# Recognition of ribosome-binding factor A by a helical minibinder

A phenylalanine projecting from a β-strand marked the binding site on ribosome-binding factor A from Bacteroidota. Flanking helices added a mixture of polar, charged and hydrophobic side chains, and an 80-residue minibinder lay across this surface.

Target sequence: MQSTFITNIWASIFKKMEQQSTRQQKVASLIQKDFSALLTKEAAGLVHGSLVTVSAVTMSPDLSLARVYLSIFPFANAQATLKKLRTNVPFLRLELGKKVKNQLRIVPEIALFLDDSLERLEHLEKLMEN

Starting binder sequence: NNSDAEDEDEKERLRIMISRVDFRGKSAVAMINYIIKQTRKAGGGGAAARRIAKLEQIKELKKGMYQEMRSSVQSKLDAI

The two are predicted to dock like this:
């Protein structure tokens, strides 16, 4: 249970990634790279005071939706930072579109999710200390 | 039916997948290194040292997990 709980989001994402077509994987890879760059440049103000990294991107089969999974530190800031990023998705999508316009005919919708697997692993380790 | 074209498409898919796993591994390690750095800056003596030691262990666990994922995909690629 505990090990499964800690690693479930990664196992689920990896399984989804294994099932994605070549086209889904190409678009996901592009978005993973360009969204990561966006977070350090155009969106730096939105994440001020936190380190935000892209853990994974998965694409819907029709390429209309990108699910972007984010790791956020400090852990105490994670929900507030995620909420701020979600509120600003129209801006993030616009800036992403500028980066990918020559590769993608249509820029997908963006949905943001938290990957809290590191926080959960560290918390479980504290509980198991003797 | 062109099996060579299908094999080349599958190789491309698996290569992209390897690249994505490598990217995830690097970003996960970078986050843990950042946490270690912040823990050192905050000080705290023995408690900080114990947390850093555990974070080093977690870092090695994460590296191993991503290497296993990468090896799984590489094995599929090699079989083609």
């Amino acid at each position: 249970m505990q090990s499964t709980f800690i690693t479930n989001i990664w196992a689920s994402i990896f399984k989804k990634m294994e099932q994605q077509s070549t086209r889904q994987q190409k678009v996901a890879s592009l978005i993973q790279k360009d969204f990561s760059a966006l977070l350090t440049k155009e969106a730096a103000g939105l994440v001020h005071g936190s380190l935000v990294t892209v853990s994974a991107v998965t694409m819907s089969p029709d390429l209309s939706l990108a699910r972007v999974y984010l790791s956020i530190f400090p852990f105490a800031n994670a929900q507030a930072t995620l909420k701020k990023l979600r509120t600003n998705v129209p801006f993030l999508r616009l800036e992403l579109g500028k980066k990918v316009k020559n590769q993608l005919r249509i820029v997908p919708e963006i949905a943001l999710f938290l990957d809290d697997s590191l926080e959960r692993l560290e918390h479980l380790e504290k509980l198991m200390e003797n | 039916n062109n099996s060579d074209a299908e094999d080349e498409d599958e190789k491309e898919r698996l290569r992209i997948m390897i690249s994505r796993v490598d990217f995830r591994g690097k970003s996960a390690v970078a986050m843990i290194n950042y946490i270690i750095k912040q823990t050192r800056k905050a000080g705290g003596g023995g408690a900080a040292a114990r947390r850093i030691a555990k974070l080093e262990q977690i870092k090695e666990l994460k590296k191993g997990m991503y290497q296993e994922m990468r090896s799984s995909v590489q094995s599929k690629l090699d079989a083609i």

Binder helix 1 ran from target Thr22 to that phenylalanine, Phe73, while helix 2 reached from target Glu129 back to Phe14 and Glu18. All structures and effects described here were computed, and none was measured in an experiment. Each mutant was compared with the template, meaning the best design up to that point. Mutations always refer to the binder.

## Along the target's polar helix

Ser19Ala/Leu55Pro was expected to hurt binding severely. The original side chains only grazed target Ser29 and Glu122, respectively, yet the mutant could not be placed reliably. Proline lacks the backbone hydrogen that a helix needs, so disruption of helix 2 was a plausible cause.

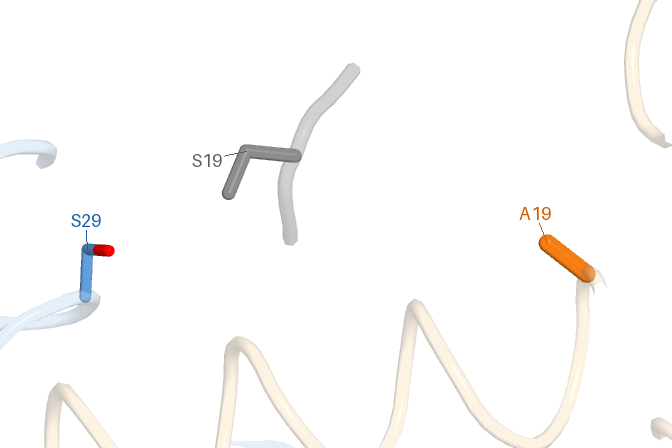
Ser19Ala overlaid on the template's pose, with the old side chain in gray, the new one in orange and target Ser29 in blue. Each close-up shows one of several predicted models, with close polar atoms joined by dashes; the text follows the consensus of the predictions, so the two can differ.

Arg20Trp/Arg51Tyr was also predicted to hurt greatly. Binder Arg20 had hydrogen-bonded to target Gln25 and the backbone of Val57. Tryptophan packed broadly and bonded to target Ser29, but kept neither original bond. On helix 2, Tyr51 exchanged a salt bridge with target Glu122 for simple packing. Added bulk apparently could not replace these polar interactions.

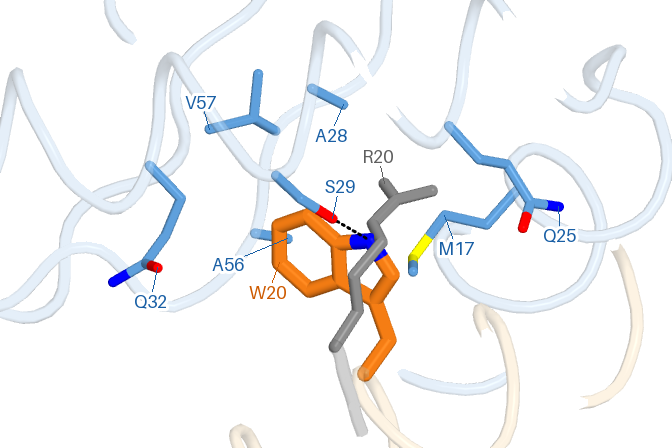
Arg20Trp among target Met17, Gln25, Ser29, Gln32 and Val57.

For Arg20His/Leu55Ala, the expected harm was again large, and no dependable binding arrangement emerged. Histidine was probably too short to reproduce arginine's bond to the target backbone, although trimming binder Leu55 may have contributed.

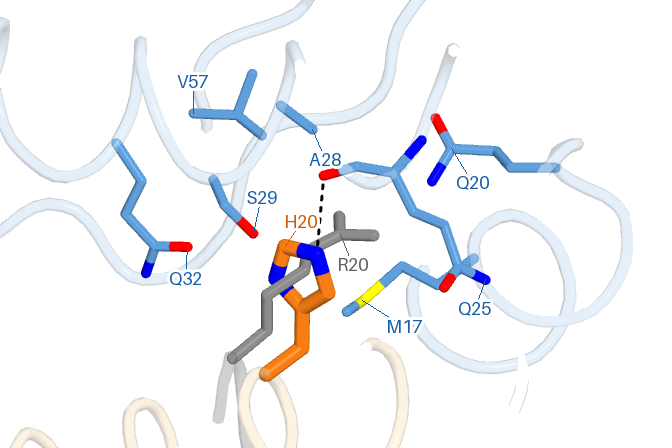
Arg20His with target Gln25, Ser29 and Val57.

Met17Gln/Met65Trp was expected to make little difference. Binder Gln17 still lay against target Glu18 and Gln25 but gave up target Phe14 and Met17. On helix 2, Met65 had only brushed target Trp10, and its replacement found no lasting partner. The lost packing seemed dispensable or was offset elsewhere, and the template was retained.

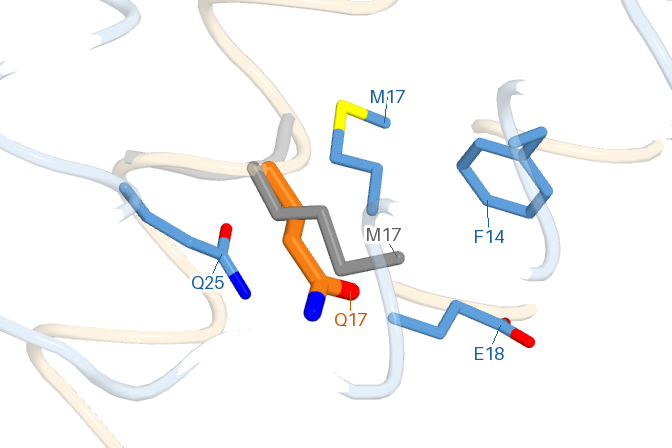
Met17Gln beside target Phe14, Met17, Glu18 and Gln25.

Asp9Tyr/Met69Val was predicted to hurt badly. Val69 preserved contact with target Phe14, whereas Tyr9 lost aspartate's hydrogen bonds to target Thr22. Nearby, binder Glu12 and Arg13 shed some packing, suggesting that the beginning of helix 1 had loosened.

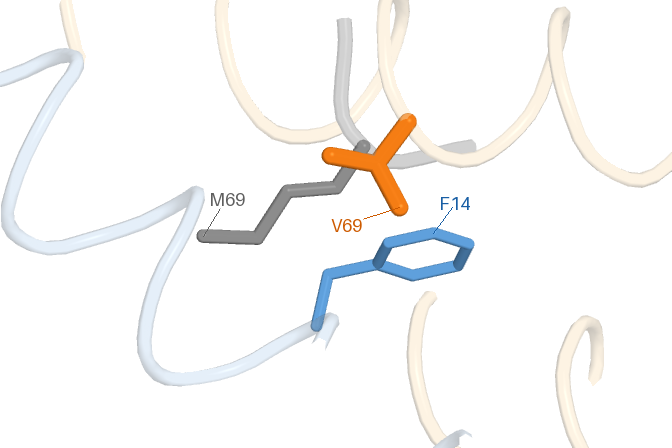
Met69Val next to target Phe14.

A heavy loss of binding was expected from Ile16Asp/Gln38Ser, which yielded no trustworthy complex. Binder Ile16 had rested on target Gln25 and Lys26, while Gln38 scarcely reached Phe73. Aspartate, short, charged and a poor helix former, was probably ill suited to covering the hydrocarbon portions of the glutamine and lysine.

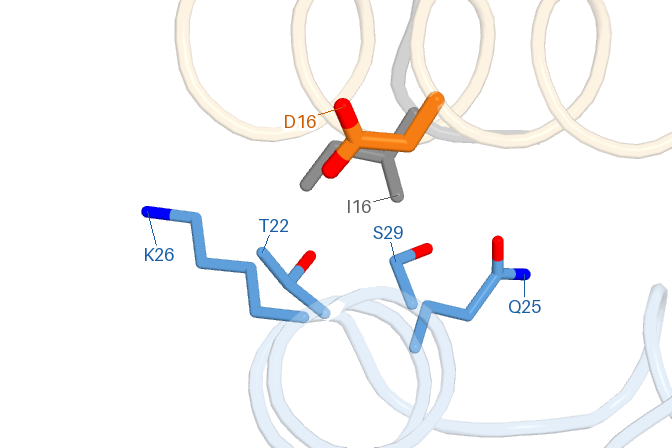
Ile16Asp facing target Thr22, Gln25, Lys26 and Ser29.

Glu12Leu/Phe23Asn left predicted binding about the same and was not carried forward. Leu12 maintained packing against target Thr22 and Lys26 without the salt bridge to the lysine, and Asn23 let go of target Gln32. Neither the bridge nor the aromatic contact appeared essential.

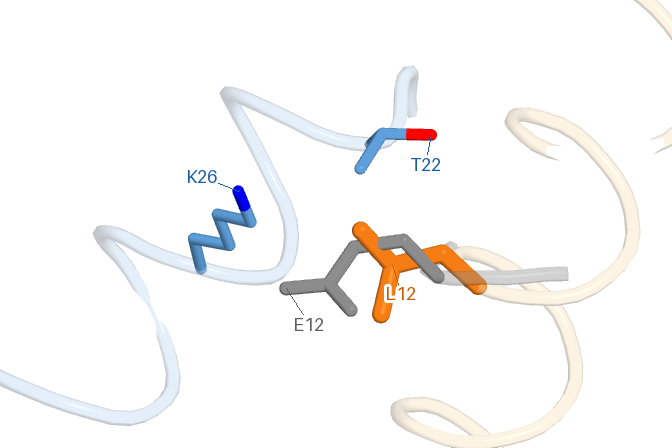
Glu12Leu alongside target Thr22 and Lys26.

Arg13Glu/Arg50Lys was expected to hurt substantially. Binder Arg13 had hydrogen-bonded to the backbone of target Glu18 and Gln20. Glutamate, unable to donate such bonds, merely skimmed target Thr22 and Gln25, and binder Asp9 lost its bonds too. Because Arg50 had hardly touched target Glu129, the charge reversal was the likelier cause.

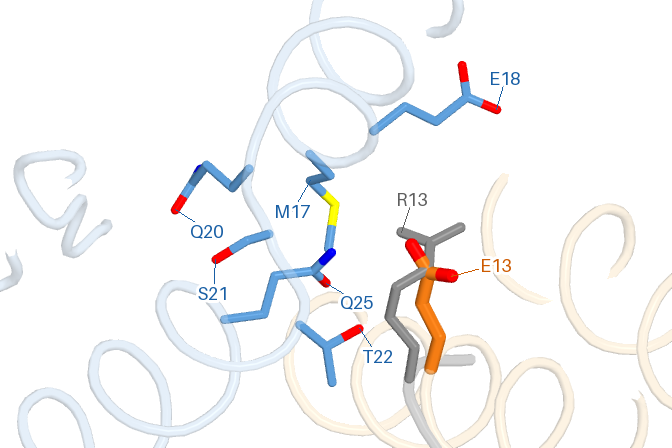
Arg13Glu near target Glu18, Gln20, Ser21, Thr22 and Gln25.

## The sheet face and its surroundings

Arg20Gln/Met31Leu carried a large predicted penalty. Binder Gln20 retained only packing with target Met17. Binder Met31 had nestled among target Leu51, Ser71, Ile72 and Phe73; leucine kept Phe73 and reached Leu118 but left the others. Either shortened side chain could have been responsible.

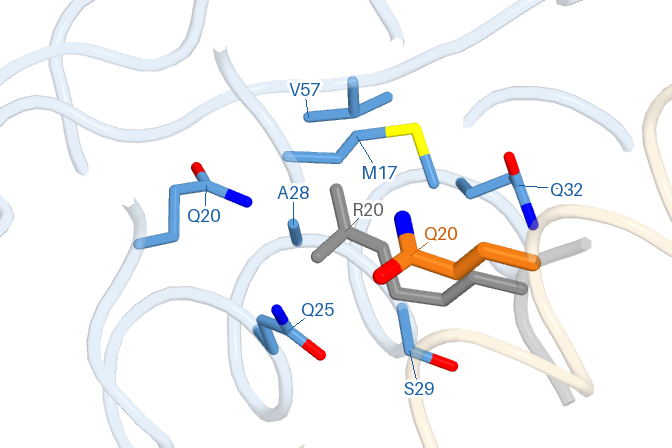
Arg20Gln amid target Met17, Gln25, Ser29 and Val57.

Ile35Asn/Lys62Arg was expected to hurt markedly. Arg62 preserved lysine's hydrogen bond to target Ser117. Ile35, however, had spanned target Phe73 and Phe75, and asparagine touched only the former. A polar amide was presumably a poor partner for these aromatic rings.

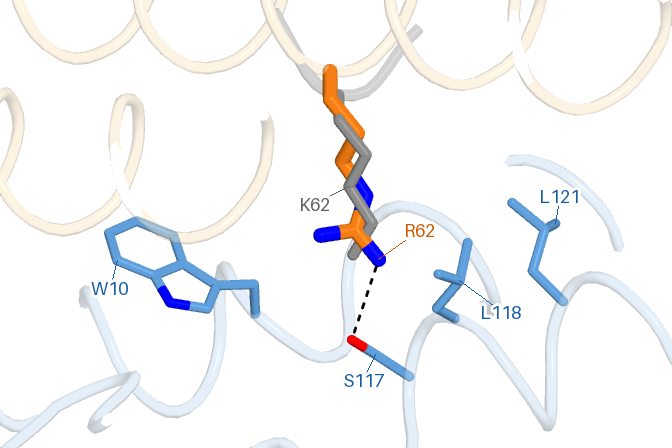
Lys62Arg with target Trp10, Ser117, Leu118 and Leu121.

Ile16Asp/Tyr34Met was predicted to do severe harm, and its position on the target remained uncertain. It again put a charge where isoleucine had packed, and also removed the ring that lay against target Leu51 and Phe73. The recurrence cast suspicion on Asp16, although that mutation was never examined alone.

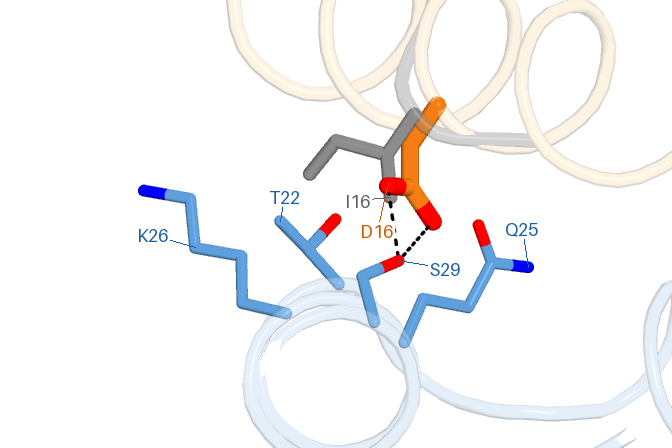
Ile16Asp opposite target Gln25 and Lys26.

With Asp9Leu/Met31Ile, binding was expected to suffer greatly, and no reliable complex was obtained. Leucine could not supply aspartate's side-chain bond to target Thr22, and β-branched isoleucine may have fitted the sheet less readily than flexible methionine.

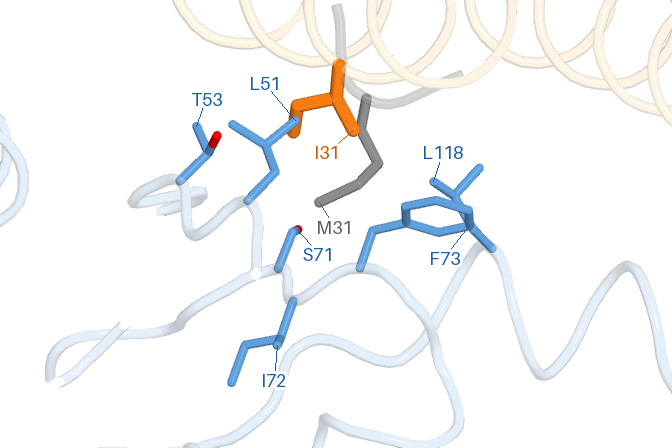
Met31Ile over target Leu51, Ser71, Ile72 and Phe73.

Val21Ile/Met31Asp was likewise expected to hurt badly. Ile21 lost valine's packing against target Phe14. Asp31 stayed on target Leu51 and hydrogen-bonded to Thr53, but withdrew from Ser71, Ile72 and Phe73. The new bond probably did not repay the cost of placing a charge on a largely nonpolar surface.

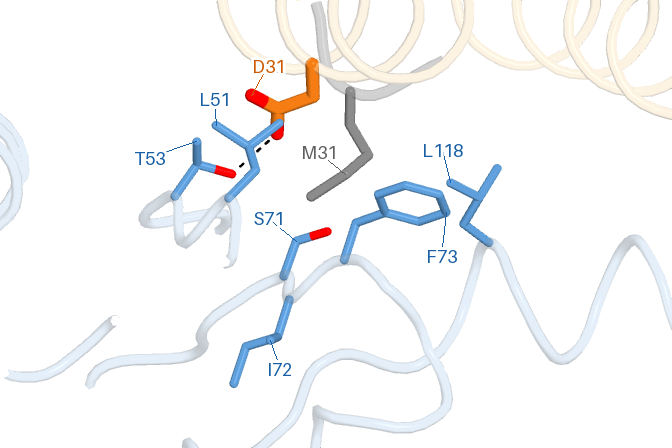
Met31Asp with target Leu51, Thr53 and Phe73.

Ser27Tyr/Met31Tyr brought a steep fall in predicted binding and could not be positioned with confidence. Binder Ser27 had lain just within reach of target Val54, a helical turn from Met31. Large rigid rings at both positions may have crowded helix 1 off the sheet.

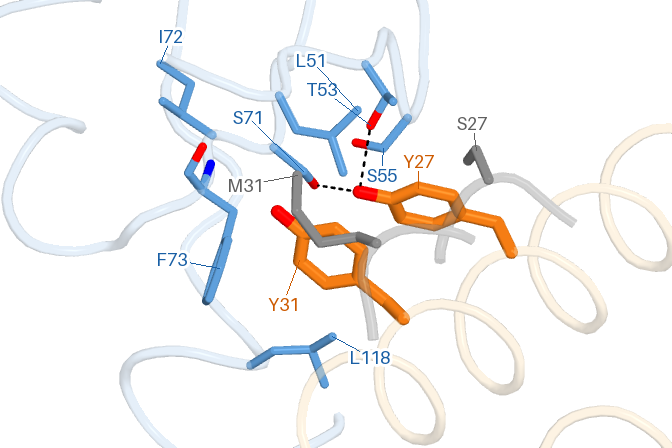
Met31Tyr and Ser27Tyr near target Leu51, Thr53, Ser55 and Phe73.

## The acidic C-terminal helix

Lys54Arg/Leu61Phe was expected to help, and it became the template. Arg54 kept the salt bridge to target Glu129 and added one to Glu122, plausibly because its broad guanidinium group suited the acidic surface. Phe61 lay against target Leu121, as leucine had. Binder Arg51 gained packing with target Glu122, while Lys62 lost its bond to Ser117. The benefit could not be assigned to either mutation alone.

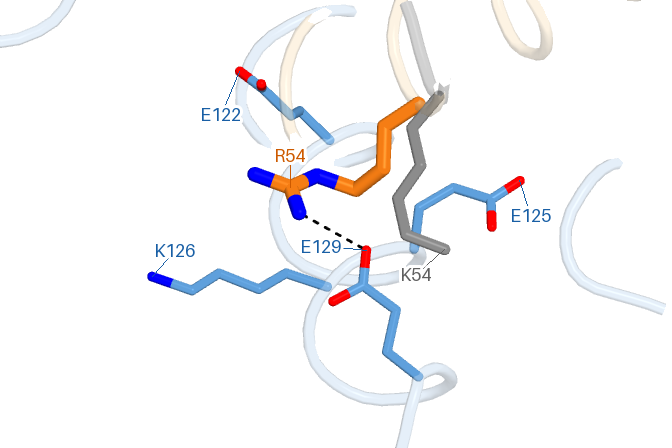
Lys54Arg among target Glu122, Glu125, Lys126 and Glu129.

On this template, Arg24Pro/Arg51Val was predicted to hurt severely. Binder Arg24 had contacted target Trp10 and Ser55 and formed a salt bridge with Asp115; proline kept only Ser55 and probably strained helix 1. Val51 lost target Glu122 altogether, removing a charge pair from helix 2 as well.

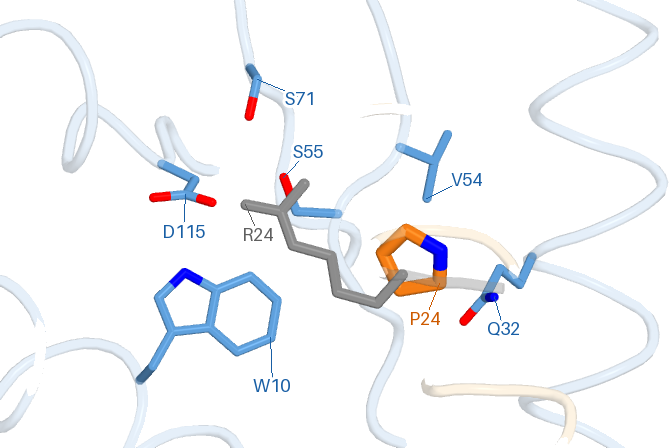
Arg24Pro with target Trp10, Ser55 and Asp115.

## From the sheet edge to the polar helix

Arg24Met/Ala30Phe was expected to help, and both mutations joined the template. Met24 traded arginine's partners for packing against target Met17 and Ala56. Phe30 reached target Leu51, where alanine had made no persistent contact, and binder Arg20 gained packing with target Gln25, Ala28 and Gln32. Better nonpolar coverage was a reasonable explanation. Arg24 was evidently replaceable, which pointed to proline or the loss of Arg51 as the trouble in the preceding mutant.

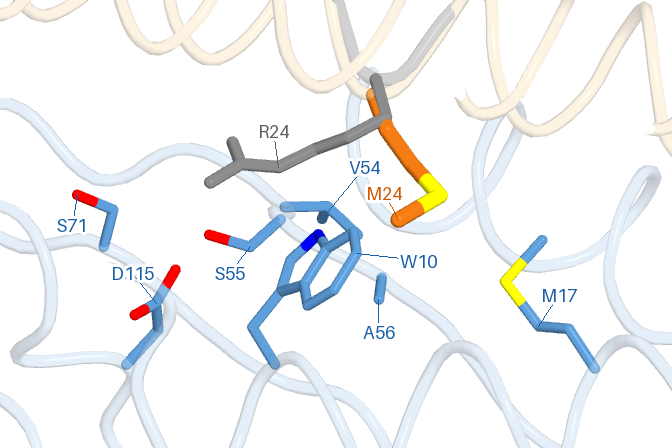
Arg24Met beside target Trp10, Met17, Ser55, Ala56 and Asp115.

Asp9Ser/Ile16Pro was expected to hurt, plainly though not drastically. Ser9 lost the hydrogen bonds to target Thr22. Pro16 still rested on target Gln25 and Lys26, but binder Arg20 no longer bonded to Gln25. Proline's nonpolar ring may have preserved local packing while disturbing the helix.

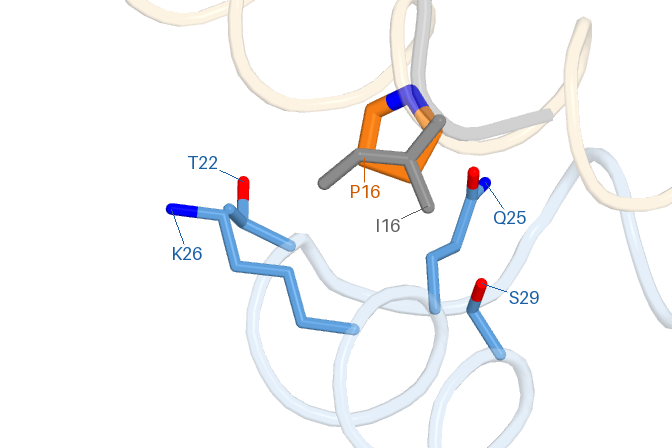
Ile16Pro against target Thr22, Gln25, Lys26 and Ser29.

## The interface as a whole

The best design of the series was Arg24Met/Ala30Phe/Lys54Arg/Leu61Phe. Its complex was modelled with confidence, and its predicted binding was far better than that of the starting design.

Final binder sequence: NNSDAEDEDEKERLRIMISRVDFMGKSAVFMINYIIKQTRKAGGGGAAARRIARLEQIKEFKKGMYQEMRSSVQSKLDAI

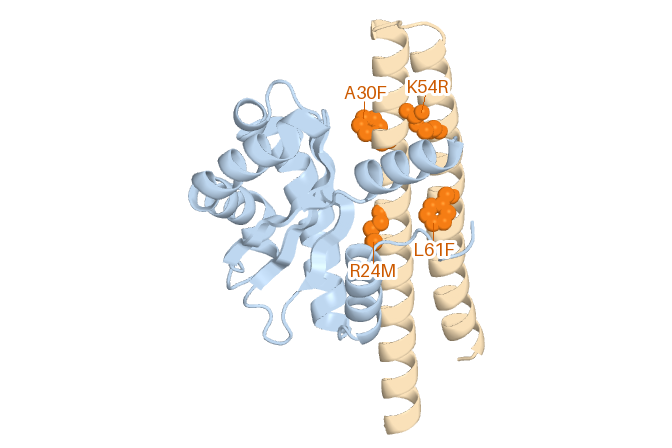
The whole final complex, with the target in pale blue, the binder in pale orange and the side chains that differ from the start as orange spheres.

Toward the beginning of binder helix 1, the predictions favored hydrogen-bonding side chains: Asp9 for target Thr22, and Arg13 and Arg20 for the target backbone, with nonpolar Ile16 between them. Over the sheet they favored hydrophobic ones, namely flexible Met24 and Met31, aromatic Phe30 and Tyr34, and Ile35 against target Phe73 and Phe75. On helix 2, they favored positive charge at Arg51 and Arg54 opposite the target's glutamates, with Phe61 on target Leu121.

Because mutations came in pairs, these individual preferences remained inferences. Binder positions 12, 17, 23 and 65 tolerated the replacements tried. The predictions disfavored mutants with proline in a helix, an acid at position 13, 16 or 31, an amide at 35, tyrosines at 27 and 31, or any tested substitute for Asp9, Arg20, Met31 or Arg51.